User: How does a small helical binder hold on to a surface where greasy side chains and tyrosines lie among acidic residues and exposed backbone? My target is the DUF4365 domain-containing protein from Xiamenvirus.

Target sequence: MSSKVRESKLWSWLKQGGKAFKERLHMSRVENAVGSGMADVEGCMKSKDTGLGIQFWIELKCESRPARPDTKIKARFQPGQGPWHRRRRGSGGRTFVLLQVGAGGSARRYMLPGELIPSMQKGMTEKRLEELSIIPPVALHQEIIEAAVYYDLL

Starting minibinder: MKKIKLTKKGKREADKILLMIYMFIRKLEIDSLSPEEVEILEGKIEALFKELEKFELTPEMRKEKEYLFERFKEVIEEVRRR

Structure prediction before any mutation:
Amino acid sequence: MSSKVRESKLWSWLKQGGKAFKERLHMSRVENAVGSGMADVEGCMKSKDTGLGIQFWIELKCESRPARPDTKIKARFQPGQGPWHRRRRGSGGRTFVLLQVGAGGSARRYMLPGELIPSMQKGMTEKRLEELSIIPPVALHQEIIEAAVYYDLL
Amino acid sequence: MKKIKLTKKGKREADKILLMIYMFIRKLEIDSLSPEEVEILEGKIEALFKELEKFELTPEMRKEKEYLFERFKEVIEEVRRR
């Protein structure tokens, strides 16, 4: 199964989690991200406190689990994606990578801020991904969306 | 003092507070924060632990809270040494 098919399934799973927020949340998949470096998912959630929108971006990635747990996972990104996330975050944007490792019932998901893309490209063990993930190991899809909204609110 | 009960709503609210604590501890670990930003975030985490005291917790939630509190102390010490 190609990484594009697995990313589409990951999007569907994340989109289902978004239904918990009803009209407060709008998320869409950006189809023209190729060449731009732009993340796959654009979302905006209305703050209950201020009534203003909190906008975020999520890069969706799927990688196979290596046979050995100490083998580094080198997540694959297009050349412009790292720089795009860095520049967007430098301007105050909220960007993240949602990395699914494995498939089916054994799949695990890790969420990292977008500035960690260069480190993810160099490679990380799954243990290291868990240590850096801003979500707990068994986070629900709606909790991933909440993390994207709240992680950078000070 | 009367705590918020372990209803479906109470559990959901407590779980959200635990998620926010987890996430802000990770922010202290990952981001390059100014001393002023560290102090603000430390205060937010402390307020979340205090808010969590209003809830009845399952044994699993209590164990997670205790883990996060110990982790918070470790991370703050590490950040202050930088």

Reply: It has to cover the nonpolar patches while leaving the polar groups with partners or water. Here the binder's first helix lies across a target loop and the helices flanking it, while its second helix meets the target's terminal L154. The binder has 82 residues, so every higher number belongs to the target. All structures and effects here come from structure prediction, with no binding measured.

User: What does M23Q+E37K do to the starting design?

Reply: Binder M23 rests against target A147, Y150 and Y151, and E37 touches L154. The pair is computed to be highly unfavorable, leaving no reliable placement on the target. A polar amide may suit the methionine's site poorly, but either mutation could be responsible.

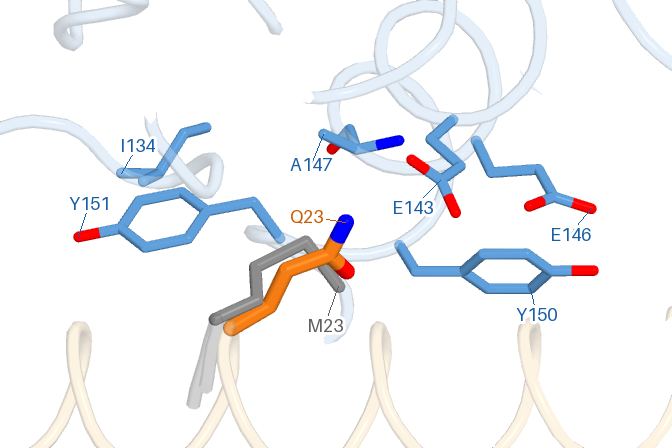
M23Q near target A147, Y150 and Y151, with the old side chain gray, the new one orange and target residues blue. In every panel, a dashed line is a polar contact in that particular model; only those that persist from model to model count as bonds in the text.

User: What about I30Y+L41V?

Reply: I30 contacts target L132, and L41 contacts L154. This variant is expected to be a much weaker binder than the start, and no convincing complex emerges. Tyrosine might crowd one contact or valine loosen the other; their effects are not separated here.

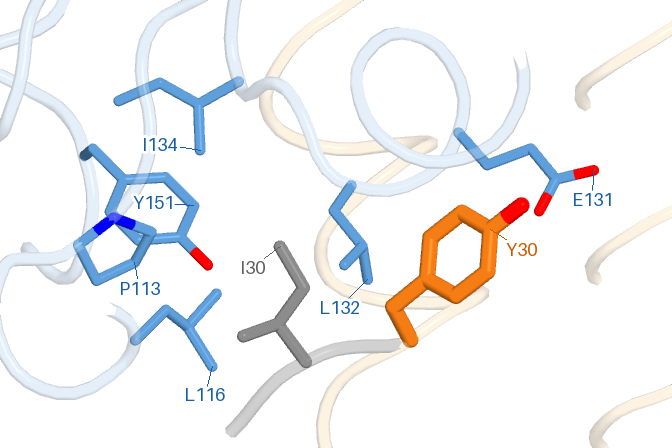
I30Y beside target E131, L132 and I134.

User: And Y22K?

Reply: Y22 lies along target I134, I135 and P136 and hydrogen bonds to the I135 backbone. Lysine is computed to be very unfavorable. The binder has no dependable pose, plausibly because a flexible, charged chain cannot replace a broad ring on this nonpolar loop.

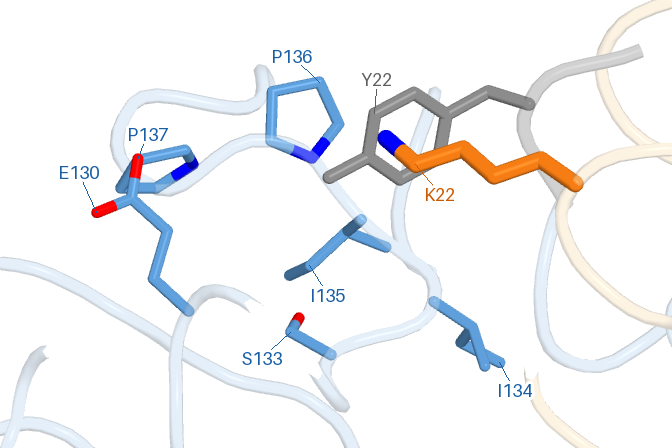
Y22K at target I134, I135 and P136.

User: How does M23E fare?

Reply: It replaces the methionine against target A147, Y150 and Y151, and a far weaker binder is expected. No trustworthy arrangement is found. Burying a carboxylate in that patch probably costs too much lost hydration.

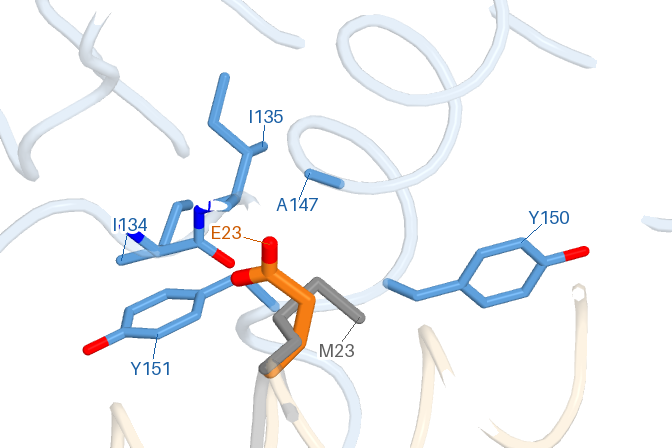
M23E overlaid on the earlier design's pose, near target A147, Y150 and Y151.

User: What happens with Y22I?

Reply: The tyrosine on target I134 through P136 becomes a branched hydrocarbon, which is computed to be strongly unfavorable. With no credible pose, the inference is that greasiness alone falls short and the ring's shape or hydroxyl matters. The start remains the running best.

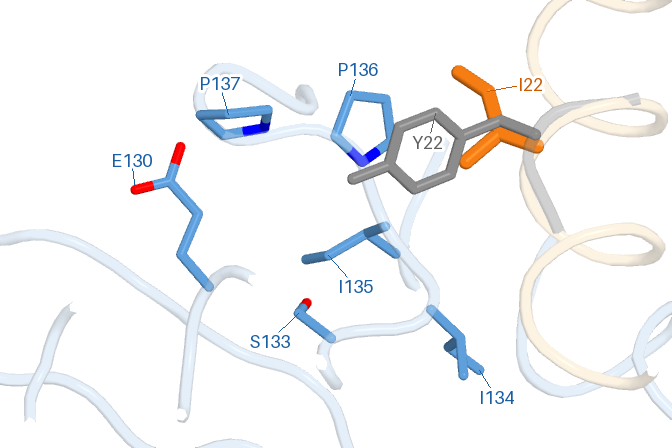
Y22I superimposed on the earlier design's pose, beside target I134, I135 and P136.

User: And D31E?

Reply: D31, in a binder loop, touches and hydrogen bonds to target Y151, close to the like charges of E115 and D152. The variant is expected to be a stronger binder and becomes the running best. Glutamate has the same partners, so the contacts do not explain the gain, though extra length may ease the geometry.

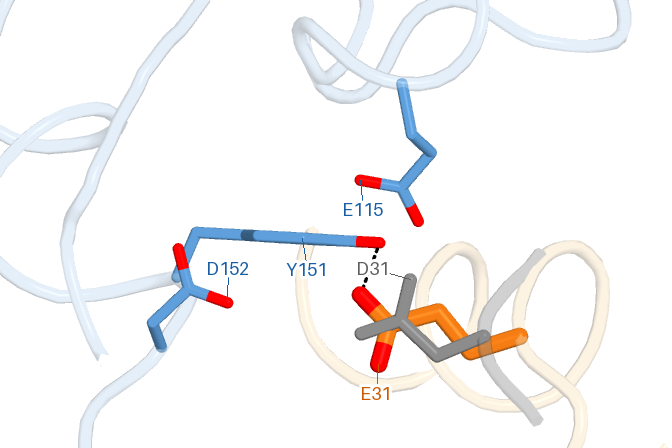
D31E with target E115, Y151 and D152.

User: What comes of adding K16W+K27W?

Reply: K16 now leans on and hydrogen bonds to target Y150. K27 touches Y151 and L154, bonds to the Y151 backbone and forms a salt bridge with D152. The double mutation is computed to be very unfavorable, with no settled pose. Bulky rings or lost positive charge could be the cause, at either position.

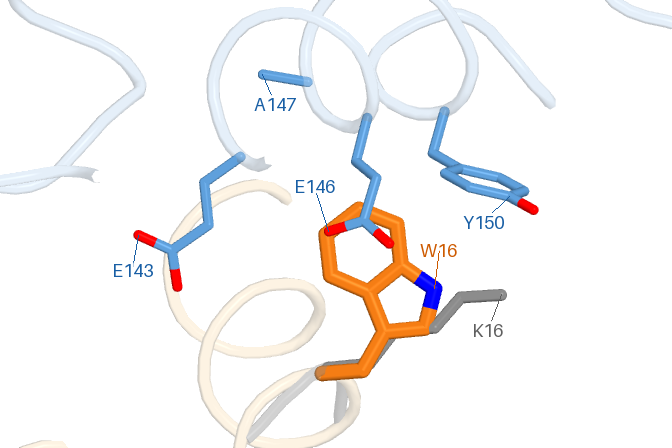
K16W placed on the earlier design's pose, near target E146 and Y150.

User: How about R26K?

Reply: R26 hydrogen bonds to the backbone of target E130, E131 and S133, and lies against E131, S133 and I134. Lysine is computed to be favorable and joins E31 in the running best. It keeps the bonds to E130 and E131 and the contact with I134. Fewer contacts do not explain an improvement, but perhaps the compact ammonium group fits these carbonyls more easily.

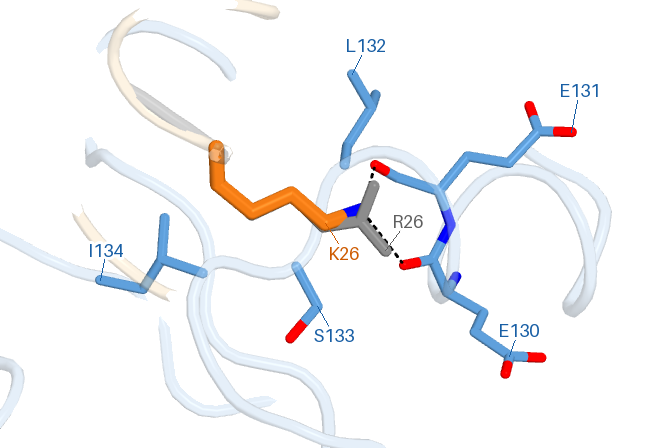
R26K beside target E130, E131, S133 and I134.

User: What does F24A+L41V do?

Reply: F24 touches target Y151, and L41 touches L154. A stronger binder is expected, so both mutations carry forward. A24 meets L154 while V41 only grazes it; M23 also reaches L154, and K44 bonds to the L153 backbone. The contact of M20 with Y150 and the salt bridge from K27 to D152 are lost. Smaller side chains may let the target's tail settle differently, though neither mutation can take the credit alone.

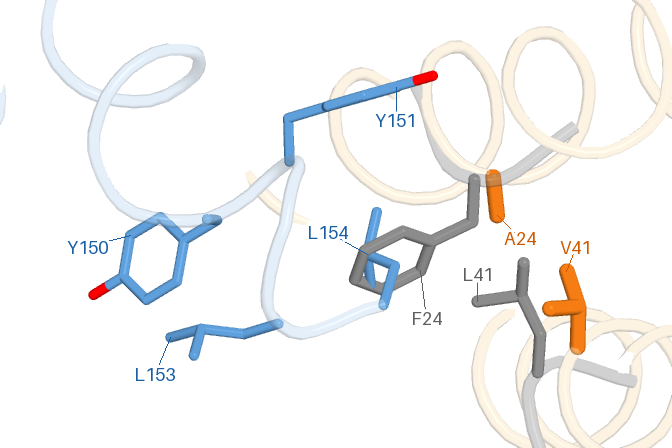
F24A+L41V near target Y151, L153 and L154.

User: And E31K?

Reply: E31 contacts and hydrogen bonds to target Y151, with acidic E115 and D152 nearby. Reversing its charge is computed to be unfavorable, so glutamate stays. Lysine forms salt bridges with both acids, but loses the Y151 hydrogen bond and approaches the target's positive R89. Those costs may outweigh the new charge pairs.

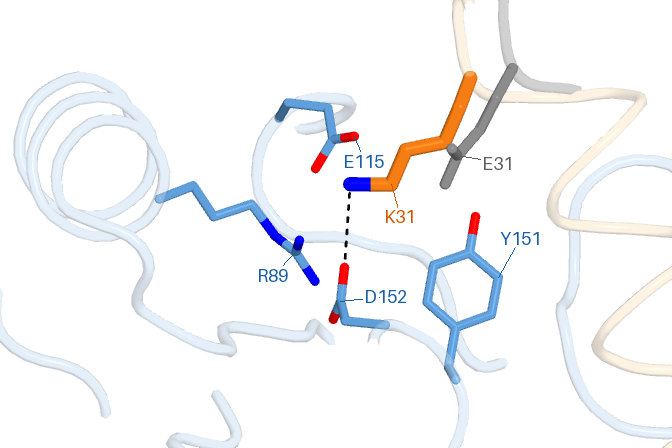
E31K among target R89, E115, Y151 and D152.

User: What is the effect of V41Y?

Reply: V41 just brushes target L154. With tyrosine, the design is expected to be a weaker binder than the running best. The ring contacts L154 and bonds to its backbone, and K27 regains its salt bridge. However, M23 and K27 lose L154, and K44 loses its bond to L153, suggesting that the larger residue disturbs the tail's fit.

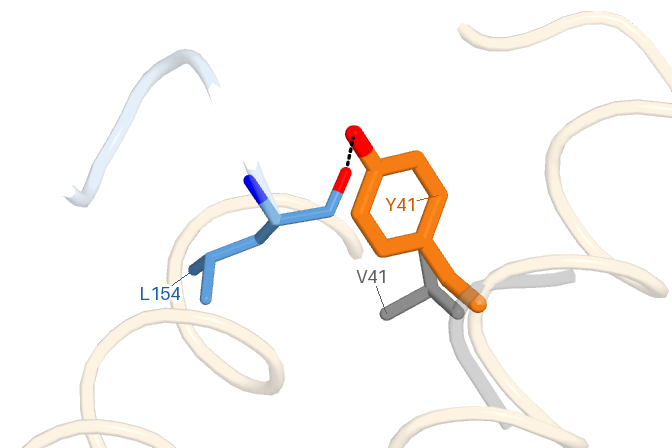
V41Y next to target L154.

User: And K16Y?

Reply: K16 touches target Y150 and hydrogen bonds to it. The swap is computed to be roughly neutral and is not kept. Tyrosine lies against E146 and Y150, and M20 regains Y150, so added packing may just offset the lost hydrogen bond.

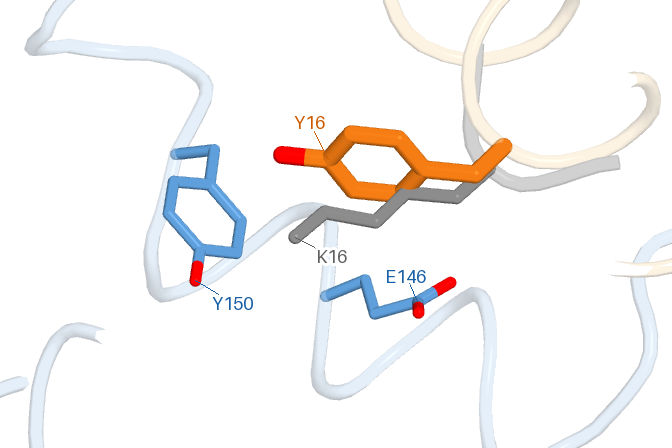
K16Y with target E146 and Y150.

User: What about K16F+L48F?

Reply: K16 has that same hold on target Y150, while L48, in the second helix, makes no consistent target contact. This variant is expected to be a stronger binder and becomes the running best. F16 covers E146 and Y150, F48 reaches L154, L19 gains E146 and M20 gains Y150. Broader nonpolar coverage probably helps, though neither phenylalanine is assessed alone.

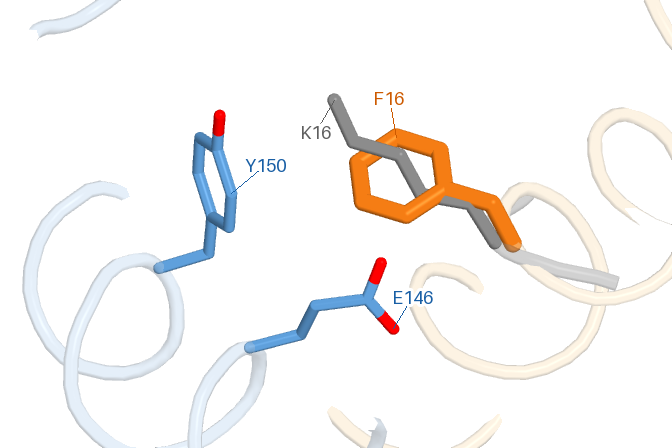
K16F alongside target E146 and Y150.

User: How does M23W compare?

Reply: M23 now sits among target A147, Y150, Y151 and L154. Tryptophan is computed to be highly unfavorable. It gives up L154, adds I134 and E146, and bonds to the I134 backbone, but Y22 loses I135 and P136, and L19 loses E146. The large ring seems to push its neighbors off their sites.

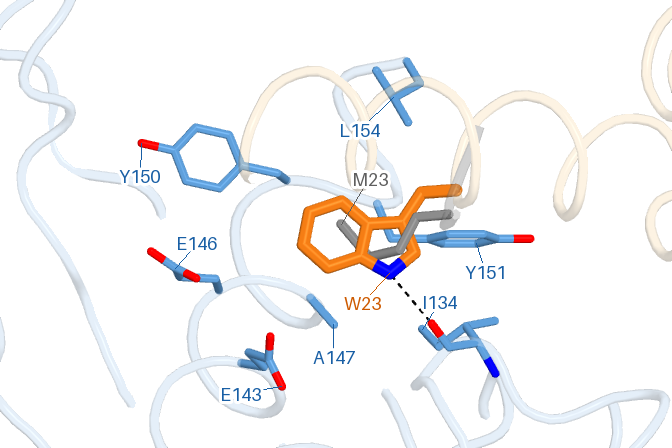
M23W amid target I134, E146, A147, Y150 and Y151.

User: And A24D?

Reply: In the running best, A24 only skims target L154. Aspartate is expected to make a much weaker binder. It finds no lasting partner, and both M23 and F48 lose L154. An acid may be poorly tolerated beside that leucine and the chain's terminal carboxylate.

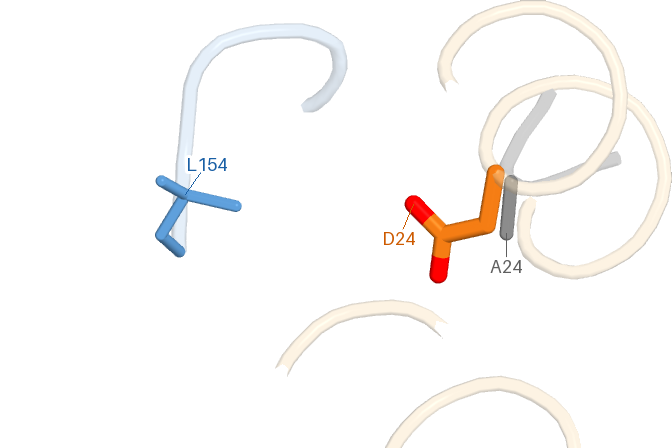
A24D near target L154.

User: What happens with K26A+E29F?

Reply: K26 bonds to the backbone of target E130 and E131 and touches I134, whereas E29 hardly reaches E131. Together the mutations are computed to be strongly unfavorable, and the binder's placement becomes uncertain. Losing the lysine's hydrogen bonds is a likely cause, but E29F may contribute.

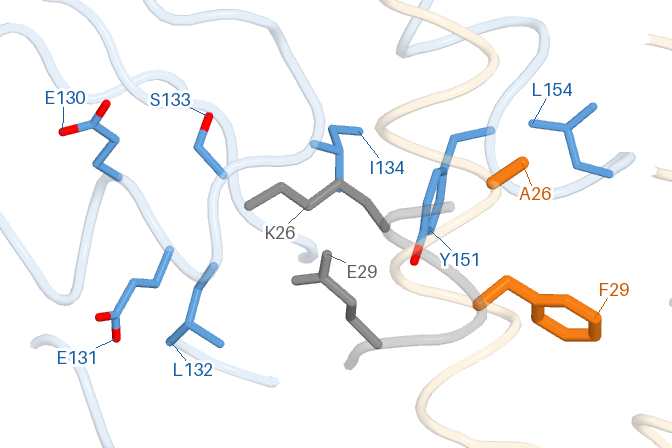
K26A+E29F overlaid on the earlier design's pose, near target E130, E131 and I134.

User: How about Y22Q?

Reply: Y22 still spans target I134, I135 and P136. The glutamine variant is expected to be a weaker binder. It retains only P136, and K26 loses its bond to E130, which again suggests that this loop favors the ring's broad face.

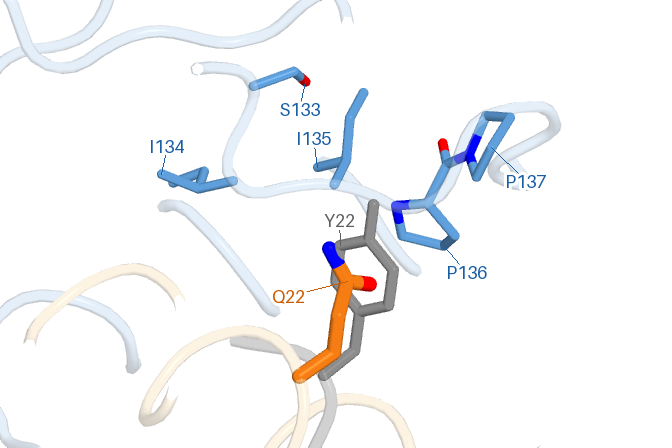
Y22Q along target I134, I135 and P136.

User: And F16H+K27E?

Reply: F16 rests on target E146 and Y150, and K27 on Y151 and L154. The combination is computed to be very unfavorable. H16 keeps Y150 and hydrogen bonds to E146, while E27 lies against D152. M23 and F48 lose L154, and E31 loses its packing with Y151. Adjacent acids may unsettle the tail, although the histidine's share is unknown.

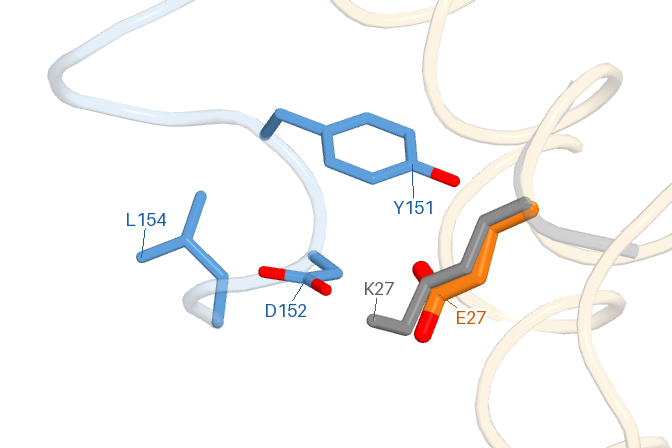
K27E beside target Y151, D152 and L154.

User: What does M20F do?

Reply: M20 touches target Y150. Phenylalanine is computed to be unfavorable, leaving the running best unchanged. It also touches Y150, but F16 and M23 lose that tyrosine and L19 loses E146. The rigid ring apparently competes with its neighbors for the same surface.

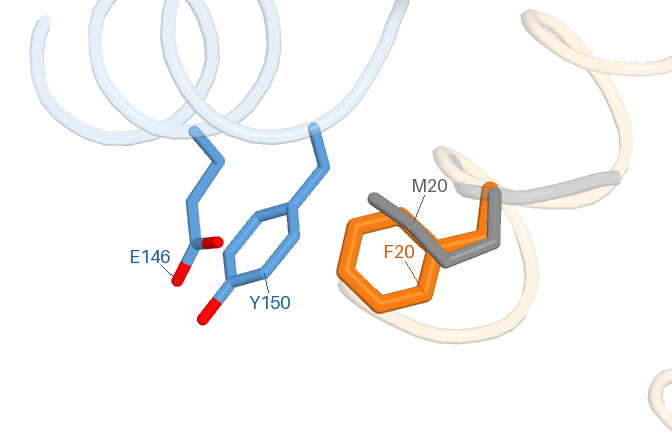
M20F near target E146 and Y150.

User: Which design is best overall?

Reply: The one carrying K16F+F24A+R26K+D31E+L41V+L48F. It is expected to be a far stronger binder than the start, and its interface is predicted with confidence.

Final sequence: MKKIKLTKKGKREADFILLMIYMAIKKLEIESLSPEEVEIVEGKIEAFFKELEKFELTPEMRKEKEYLFERFKEVIEEVRRR

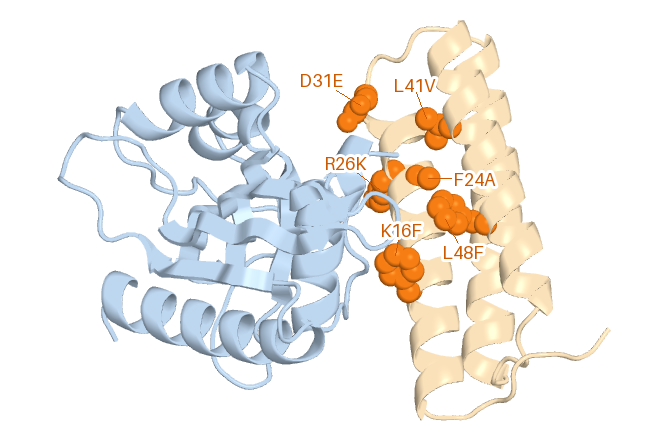
The final complex, with the target pale blue, the binder pale orange and side chains that differ from the start as orange spheres.

User: So what does this target want from a binder?

Reply: The predictions favor a largely nonpolar face on the first helix: tyrosine at 22 across target I134 through P136, flexible methionine at 23 among A147, Y150 and Y151, and methionine at 20 on Y150. L19 and I30 extend that face. At its edges, they favor lysine at 26 for the E130 and E131 backbone, and glutamate at 31 for Y151, with K27 retained beside the tail. Two changes are supported only as pairs: smaller residues at 24 and 41 near L154, and phenylalanines at 16 and 48, reaching Y150 and L154 respectively.

They disfavor replacing the ring at 22, putting an acid at 23 or 24 and possibly 27, and adding aromatic bulk at 20, 23 or 41. A new salt bridge or hydrogen bond is no assurance of better predicted binding, especially when neighboring residues lose their own contacts.